# Fitting a minibinder to a nucleotidyltransferase subunit

The starting design is an 85-residue helical minibinder that lies against a nucleotidyltransferase substrate binding subunit from Desulfobacterales.

Target sequence: MEIDRQRIETYLDEIANEAMIIRSALEKSNEDIAKSPLVLRGLKYSIVLISEAIANVLQHILAKKNHVSISGYTQCFTKAKDHNIISEKLFDQLKPFSSFRNMLVHQYWRIDDKIFLANLREGIDDFQLFIKEILEIVLAND

Starting binder: MDERTIEKLEKFLRLARELLESSGDDPEVVFYLRGAINTVVRAFVRLLKNAGNKEAYEEDERRFVRFLDYGIDFLKFLLEEARGR

Here is the predicted structure of the unmutated complex.
């Protein structure tokens, strides 16, 4: 009742769609990606979109289920972990992407592309894990 | 939806058309342009679906504006990249 399931599912679909775009781009080697400003910028764009959707999911659940307000993207992962919305494992794996989102929106010149790509390859499966963990919460509250 | 949001949508569409005209034969450009258009259209469709729910509509409109801004910045970059080649 309090959680708007269709809204959550829409956000999760956005994450899934952008994760598919990332996987397609990651078929290239890091060396080839580094030589393609278009592909690299596309990956960064997808991360901004995924991070926005993840924050929207977590903000919605925290507000409706836990009555907690979030003021920043970094805090949404910490609060979601503290309230058992996501596992500690998932929290640790997603934490770098909140930092990248803030840099991509506010301080794009500070991004080390080598570190960005390494974290992206290591964490690409974690977006699917996030979708799974959120669906378990949404279905449990039905 | 206010006039400034409509102007942003028009700007996004102009950038998309300009990019297709300049780089429509480049499959990587088309791939990312299609993704950006899909993102903006999906956000717009959700906004329309919530037109009868004031609170949901206002939230979806704020999201739509953010996605327009992200999309505009992305398409501007793609155009600058194409012109610098």

The binder meets the target with its second and third helices. Its aromatic side chains rest along the target helix running from Pro37 to Glu52, while its charged ones pair with the target's Arg7, Glu14 and Glu52.

Every structure and outcome here comes from computation, with nothing measured in an assay. Changes are always to the binder, and each mutant is compared with the working design, the best one so far.

## The face against the target's Leu38 and Glu52

What do Arg46Tyr, Glu59Asp, Phe74Tyr and Leu78Met together do to predicted affinity? They lower it, so none is kept. Tyr46 hydrogen-bonds to the target's Arg7, Tyr74 bonds to the backbone of its Leu38 and Gly42, and Met78 still touches Leu38. However, Asp59 has no steady partner, and the binder's Tyr70 loses its hydrogen bond to the target's Arg101. No single change can be blamed.

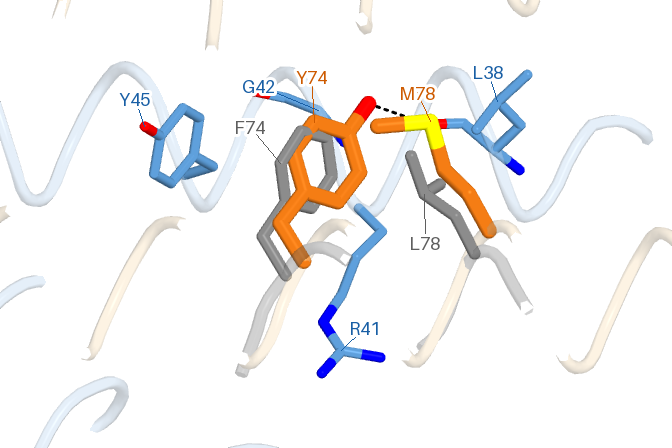
Phe74Tyr and Leu78Met beside the target's Leu38, Arg41, Gly42 and Tyr45, with old side chains gray, new ones orange and target residues blue. Throughout, dashed lines are the polar contacts of just the one model drawn; the text follows the consensus of the predictions, so the two can differ.

Does the Tyr70Val mutant bind less well than the working design? Yes, far less well in the prediction, which finds no reliable placement for it. Tyr70 nestles against the target's Val48, Glu52 and Val105 and hydrogen-bonds to Glu52 and Arg101. Valine has no hydroxyl and probably lacks the reach.

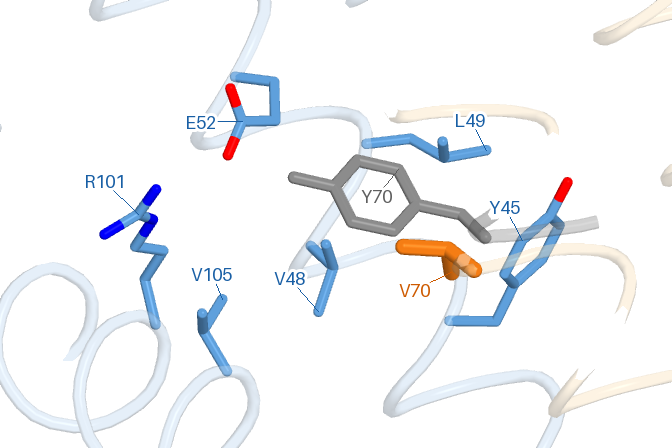
Tyr70Val with the target's Val48, Glu52, Arg101 and Val105.

Is the Tyr32Ser version a better binder? No, it is predicted to be much poorer, and its position on the target becomes uncertain. The tyrosine covers the target's Leu38, Val39 and Gly42. Glycine leaves room for a ring to lie close to the helix, and serine likely leaves that space empty.

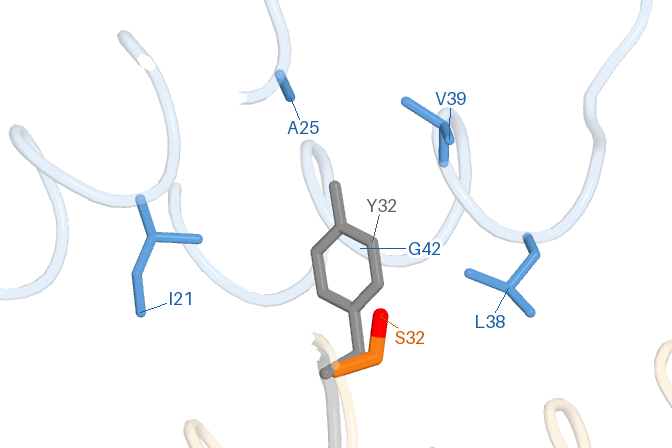
Tyr32Ser, laid onto the earlier design's pose, near the target's Leu38, Val39 and Gly42.

Do Arg46Met and Tyr70Ala improve complementarity? No, modelled binding worsens sharply. Met46 settles against the target's Arg7, Thr10 and Tyr11, but Ala70 touches only its Tyr45 and makes none of the tyrosine's hydrogen bonds. Given the valine result, position 70 is the likelier cause.

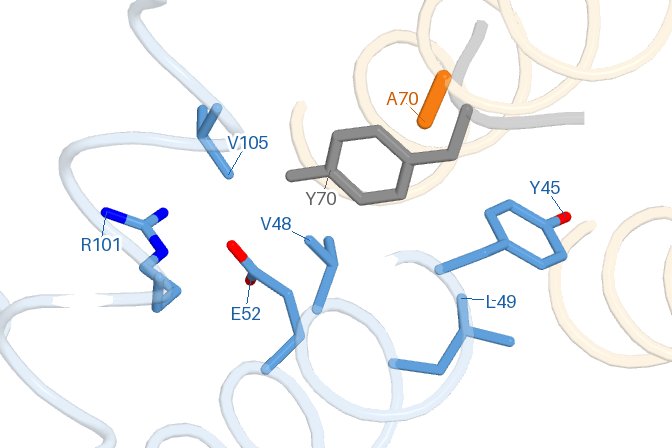
Tyr70Ala with the target's Tyr45, Val48, Glu52 and Arg101.

What would you expect from Leu78Trp? Expect much weaker binding, with no convincing modelled pose. Leu78 sits against the target's Leu38, and the bulkier tryptophan may not fit there.

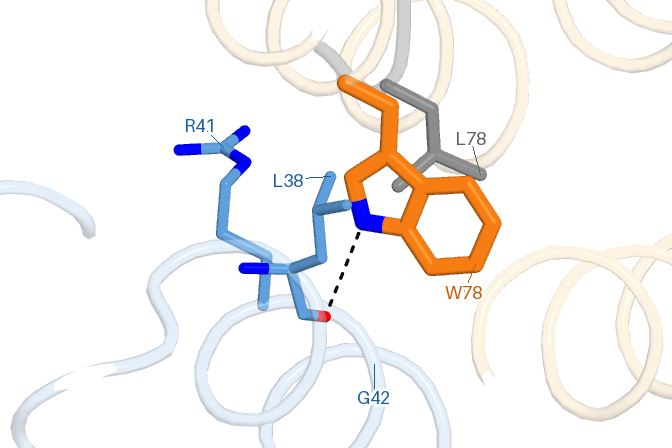
Leu78Trp beside the target's Leu38, Arg41 and Gly42.

## The middle of helix 2 and the helix behind it

If we swap in Thr39Val, does the binder hold on any differently? Yes, its predicted hold is far weaker, and it cannot be placed with confidence. Thr39 hydrogen-bonds to the target's Glu18 and leans on its Leu49. Valine has a similar shape but no hydroxyl, a loss that may matter in this particular setting. The starting design remains the working design.

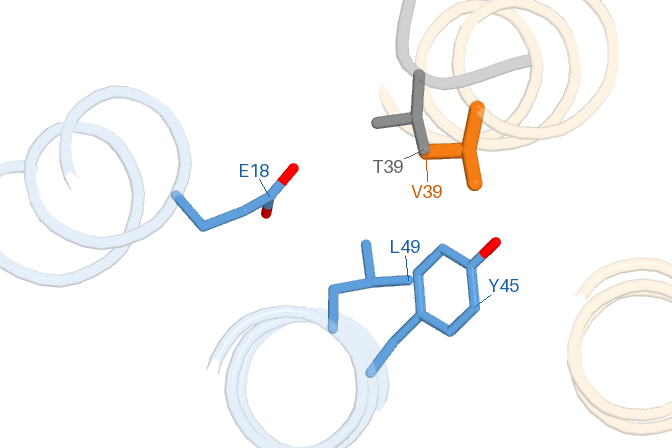
Thr39Val near the target's Glu18, Tyr45 and Leu49.

What do Leu19Val and Arg42Lys do to predicted affinity? They raise it, and both enter the working design. Position 19, in helix 1, has no steady target contact either way, and Lys42 gives up the arginine's faint touch on the target's Asp13 and Asn17. Elsewhere, the binder's Phe77 gains the target's Leu38, while the binder's Glu81 leaves the target's Pro37. These contacts do not explain the gain.

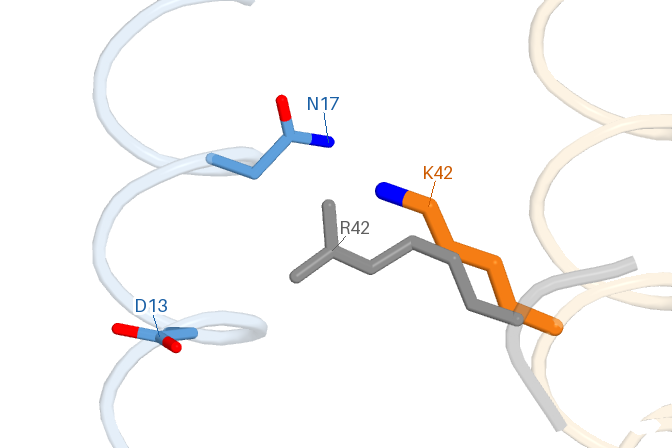
Arg42Lys near the target's Asp13 and Asn17.

## Along helix 3

Does the Phe67Leu mutant bind less well? No, it is predicted to bind better, and the change is kept. The phenylalanine presses on the target's Leu49 and Glu52, which leucine only grazes, and the binder's Arg63 loses a hydrogen bond to the target's Asn56. A smaller side chain may ease crowding, though the contacts show no clear benefit.

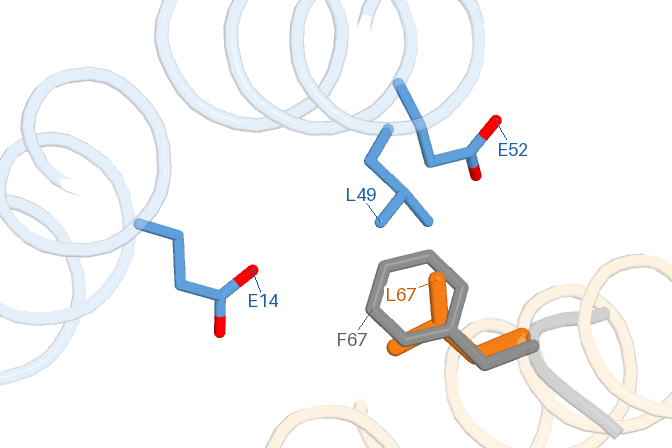
Phe67Leu with the target's Glu14, Leu49 and Glu52.

Is the version with Glu59Met and Phe74Tyr a better binder? No, the two designs are on par in the prediction, so neither change stays. Met59 touches the target's Arg7 without the glutamate's salt bridge, and Tyr74 covers the same target residues as phenylalanine: Arg41, Gly42 and Tyr45. Helix 2 loses some packing, but either ring appears acceptable at 74.

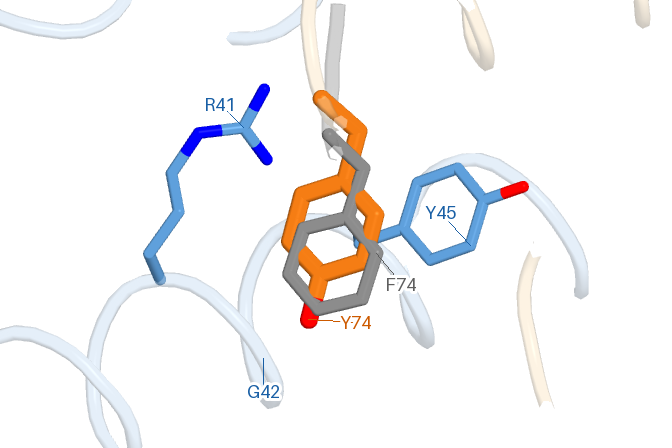
Phe74Tyr against the target's Arg41, Gly42 and Tyr45.

Does Val65Ala improve complementarity? No, computed binding is essentially unchanged, and valine stays. Neither side chain makes steady contact with the target.

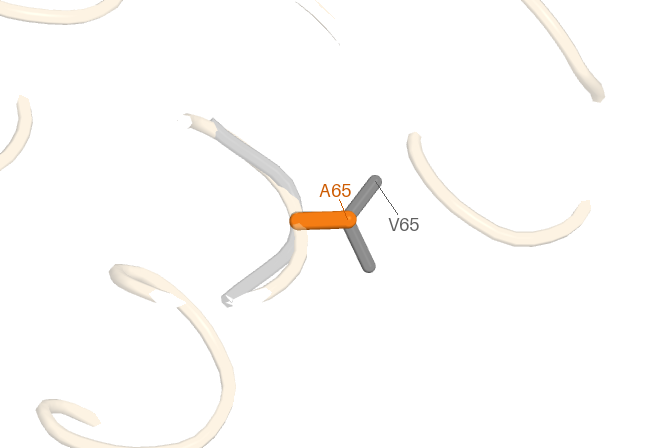
Val65Ala, with no target residue close enough to draw.

## Around the target's Glu18

What would you expect from Gly35His, Thr39Val, Arg66Asn and Glu81Tyr together? Expect stronger binding, according to the prediction, so all four join the working design. Where glycine made no steady contact, His35 hydrogen-bonds to the target's Glu18 and fits against its Ile21 and Tyr45. Asn66 replaces a salt bridge to the target's Glu52 with a hydrogen bond, and Tyr81 reaches the target's Leu38.

The binder's Val39 keeps the threonine's contact with the target's Leu49. It may be acceptable now because Thr39 had already lost its bond to Glu18, which His35 now serves. The credit belongs to the four changes as a group.

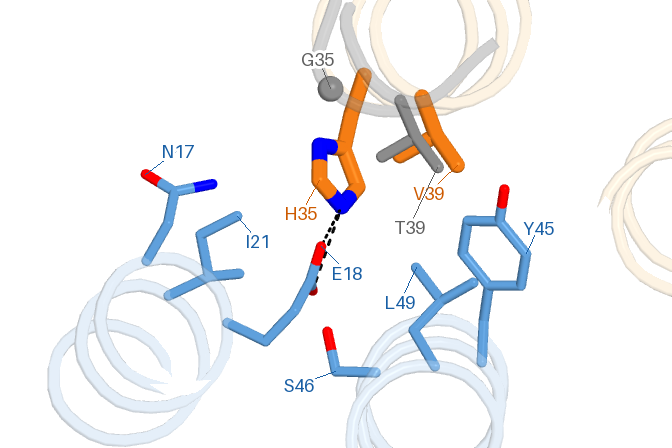
Gly35His and Thr39Val with the target's Glu18, Ile21, Tyr45 and Leu49.

If we swap in His35Lys and Ala56Lys, does the binder hold on differently? Not really; the predicted hold is about the same, and neither is adopted. Lys35 forms a salt bridge with the target's Glu18, hydrogen-bonds to its Ser46 and keeps the packing on Ile21 and Tyr45. Lys56 loses the alanine's backbone hydrogen bond to the target's Arg7, so gains and losses may cancel.

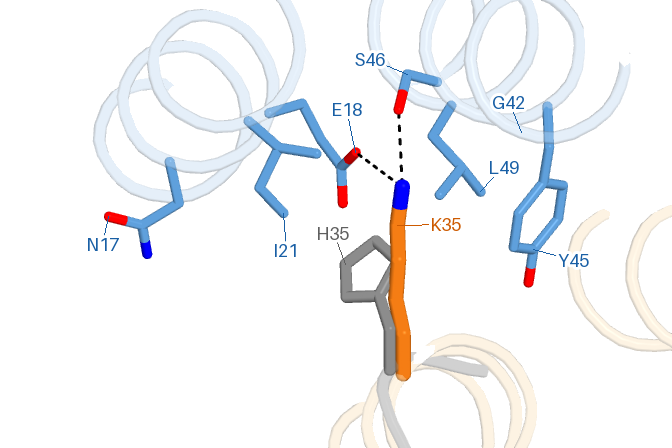
His35Lys among the target's Glu18, Ile21, Tyr45 and Ser46.

## The polar edges

What does Arg63Gln do to predicted affinity? Nothing meaningful, and arginine stays. Glutamine still rests on the target's Tyr11 but loses the salt bridge to Glu14 and the hydrogen bond to Asn56. The binder's Arg46 pairs with Glu14 instead, which may compensate.

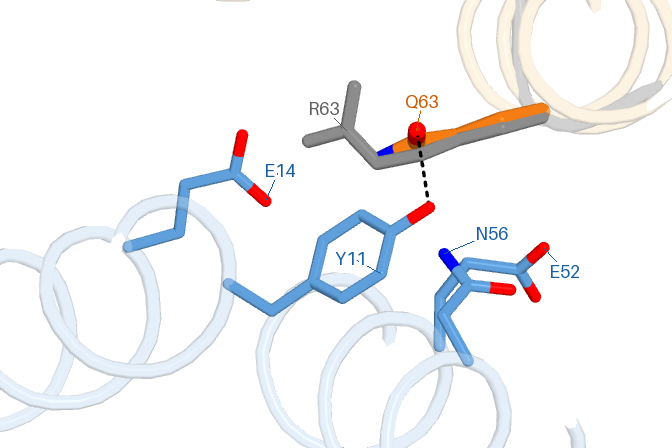
Arg63Gln with the target's Tyr11, Glu14 and Asn56.

Does the Glu55Trp mutant bind less well? No, it is modelled to bind about as well, and the working design stands. A salt bridge to the target's Lys64 gives way to ring packing against its His60 and Lys64, apparently an even trade.

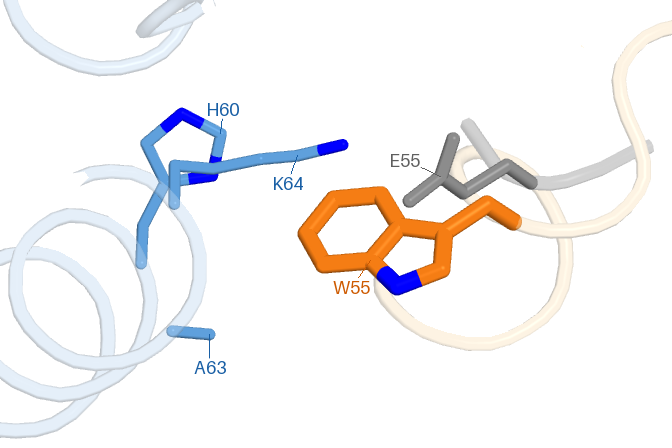
Glu55Trp beside the target's His60 and Lys64.

Is the Arg34Gln version a better binder? No, the prediction puts it level with the working design, which keeps arginine. Neither residue engages the target steadily, so this charge seems to matter little.

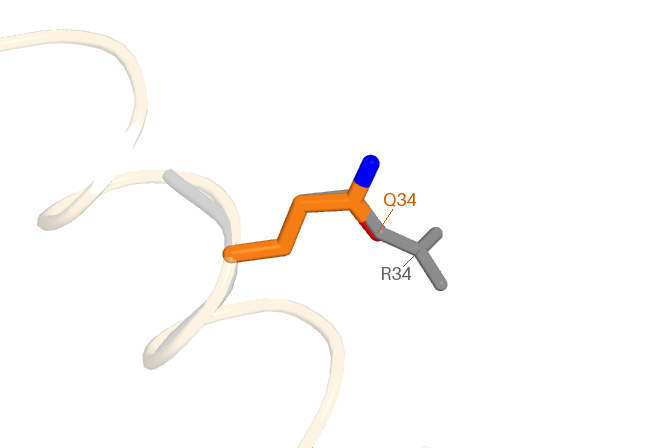
Arg34Gln, with no target residue near enough to show.

## Around the target's Tyr45

Do Ala36Ile, Glu59Ala, Phe74Ile and Glu81's replacement changing again, as Tyr81Ile, improve complementarity? No, predicted binding becomes much worse, and all are dropped. Ile36 touches the target's Tyr45 as alanine does, but the binder's His35 loses that contact. Ala59 gives up a salt bridge to the target's Arg7 and a hydrogen bond to its His60. Ile74 no longer covers the target's Gly42, and Ile81 loses its Leu38. Replacing flat rings with branched side chains may contribute, but the effects cannot be separated.

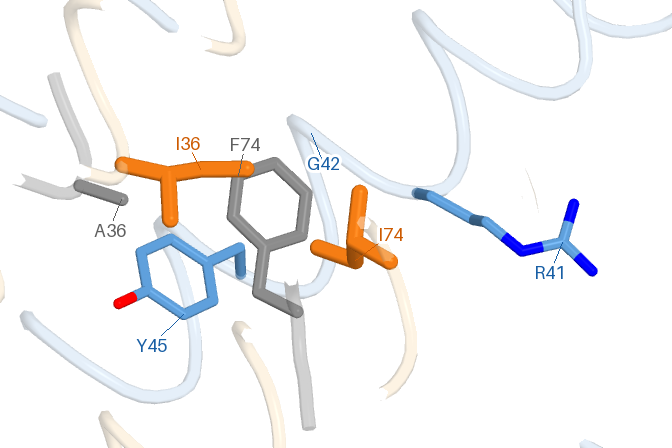
Phe74Ile and Ala36Ile with the target's Arg41, Gly42 and Tyr45.

## What this target wants from a binder

The best design carries Leu19Val, Gly35His, Thr39Val, Arg42Lys, Arg66Asn, Phe67Leu and Glu81Tyr. It has a confidently modelled interface and is predicted to bind far better than the start.

Final binder: MDERTIEKLEKFLRLAREVLESSGDDPEVVFYLRHAINVVVKAFVRLLKNAGNKEAYEEDERRFVNLLDYGIDFLKFLLEYARGR

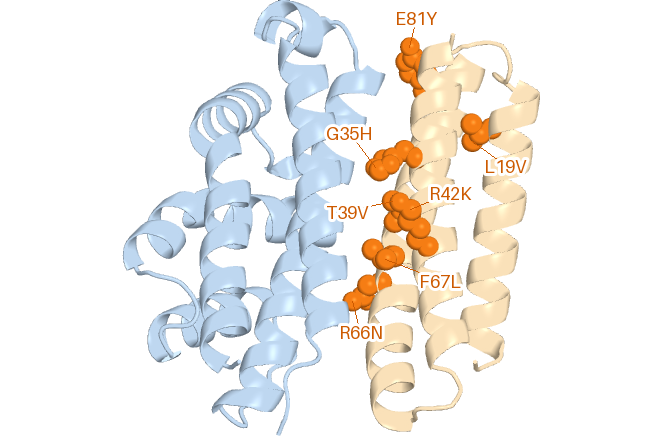
The final complex, with the target pale blue, the binder pale orange and side chains that differ from the start as orange spheres.

The predictions most clearly favor tyrosine at binder position 70, bonding to the target's Glu52 and Arg101, and at 32, covering its Leu38 and Gly42. They also favor an aromatic ring at 74 and leucine over phenylalanine at 67. At 35, histidine or lysine can bond to the target's Glu18 while packing on its Ile21 and Tyr45. Asn66 and Tyr81 fit well, though they were only tried in combination.

The binder's Glu59 and Asp60 complement the target's Arg7, while binder positions 34, 55, 63 and 65 tolerate the substitutions tried. The predictions argue against small side chains at 32 or 70, tryptophan at 78, and valine at 39 in a design that relies on threonine to meet the target's Glu18.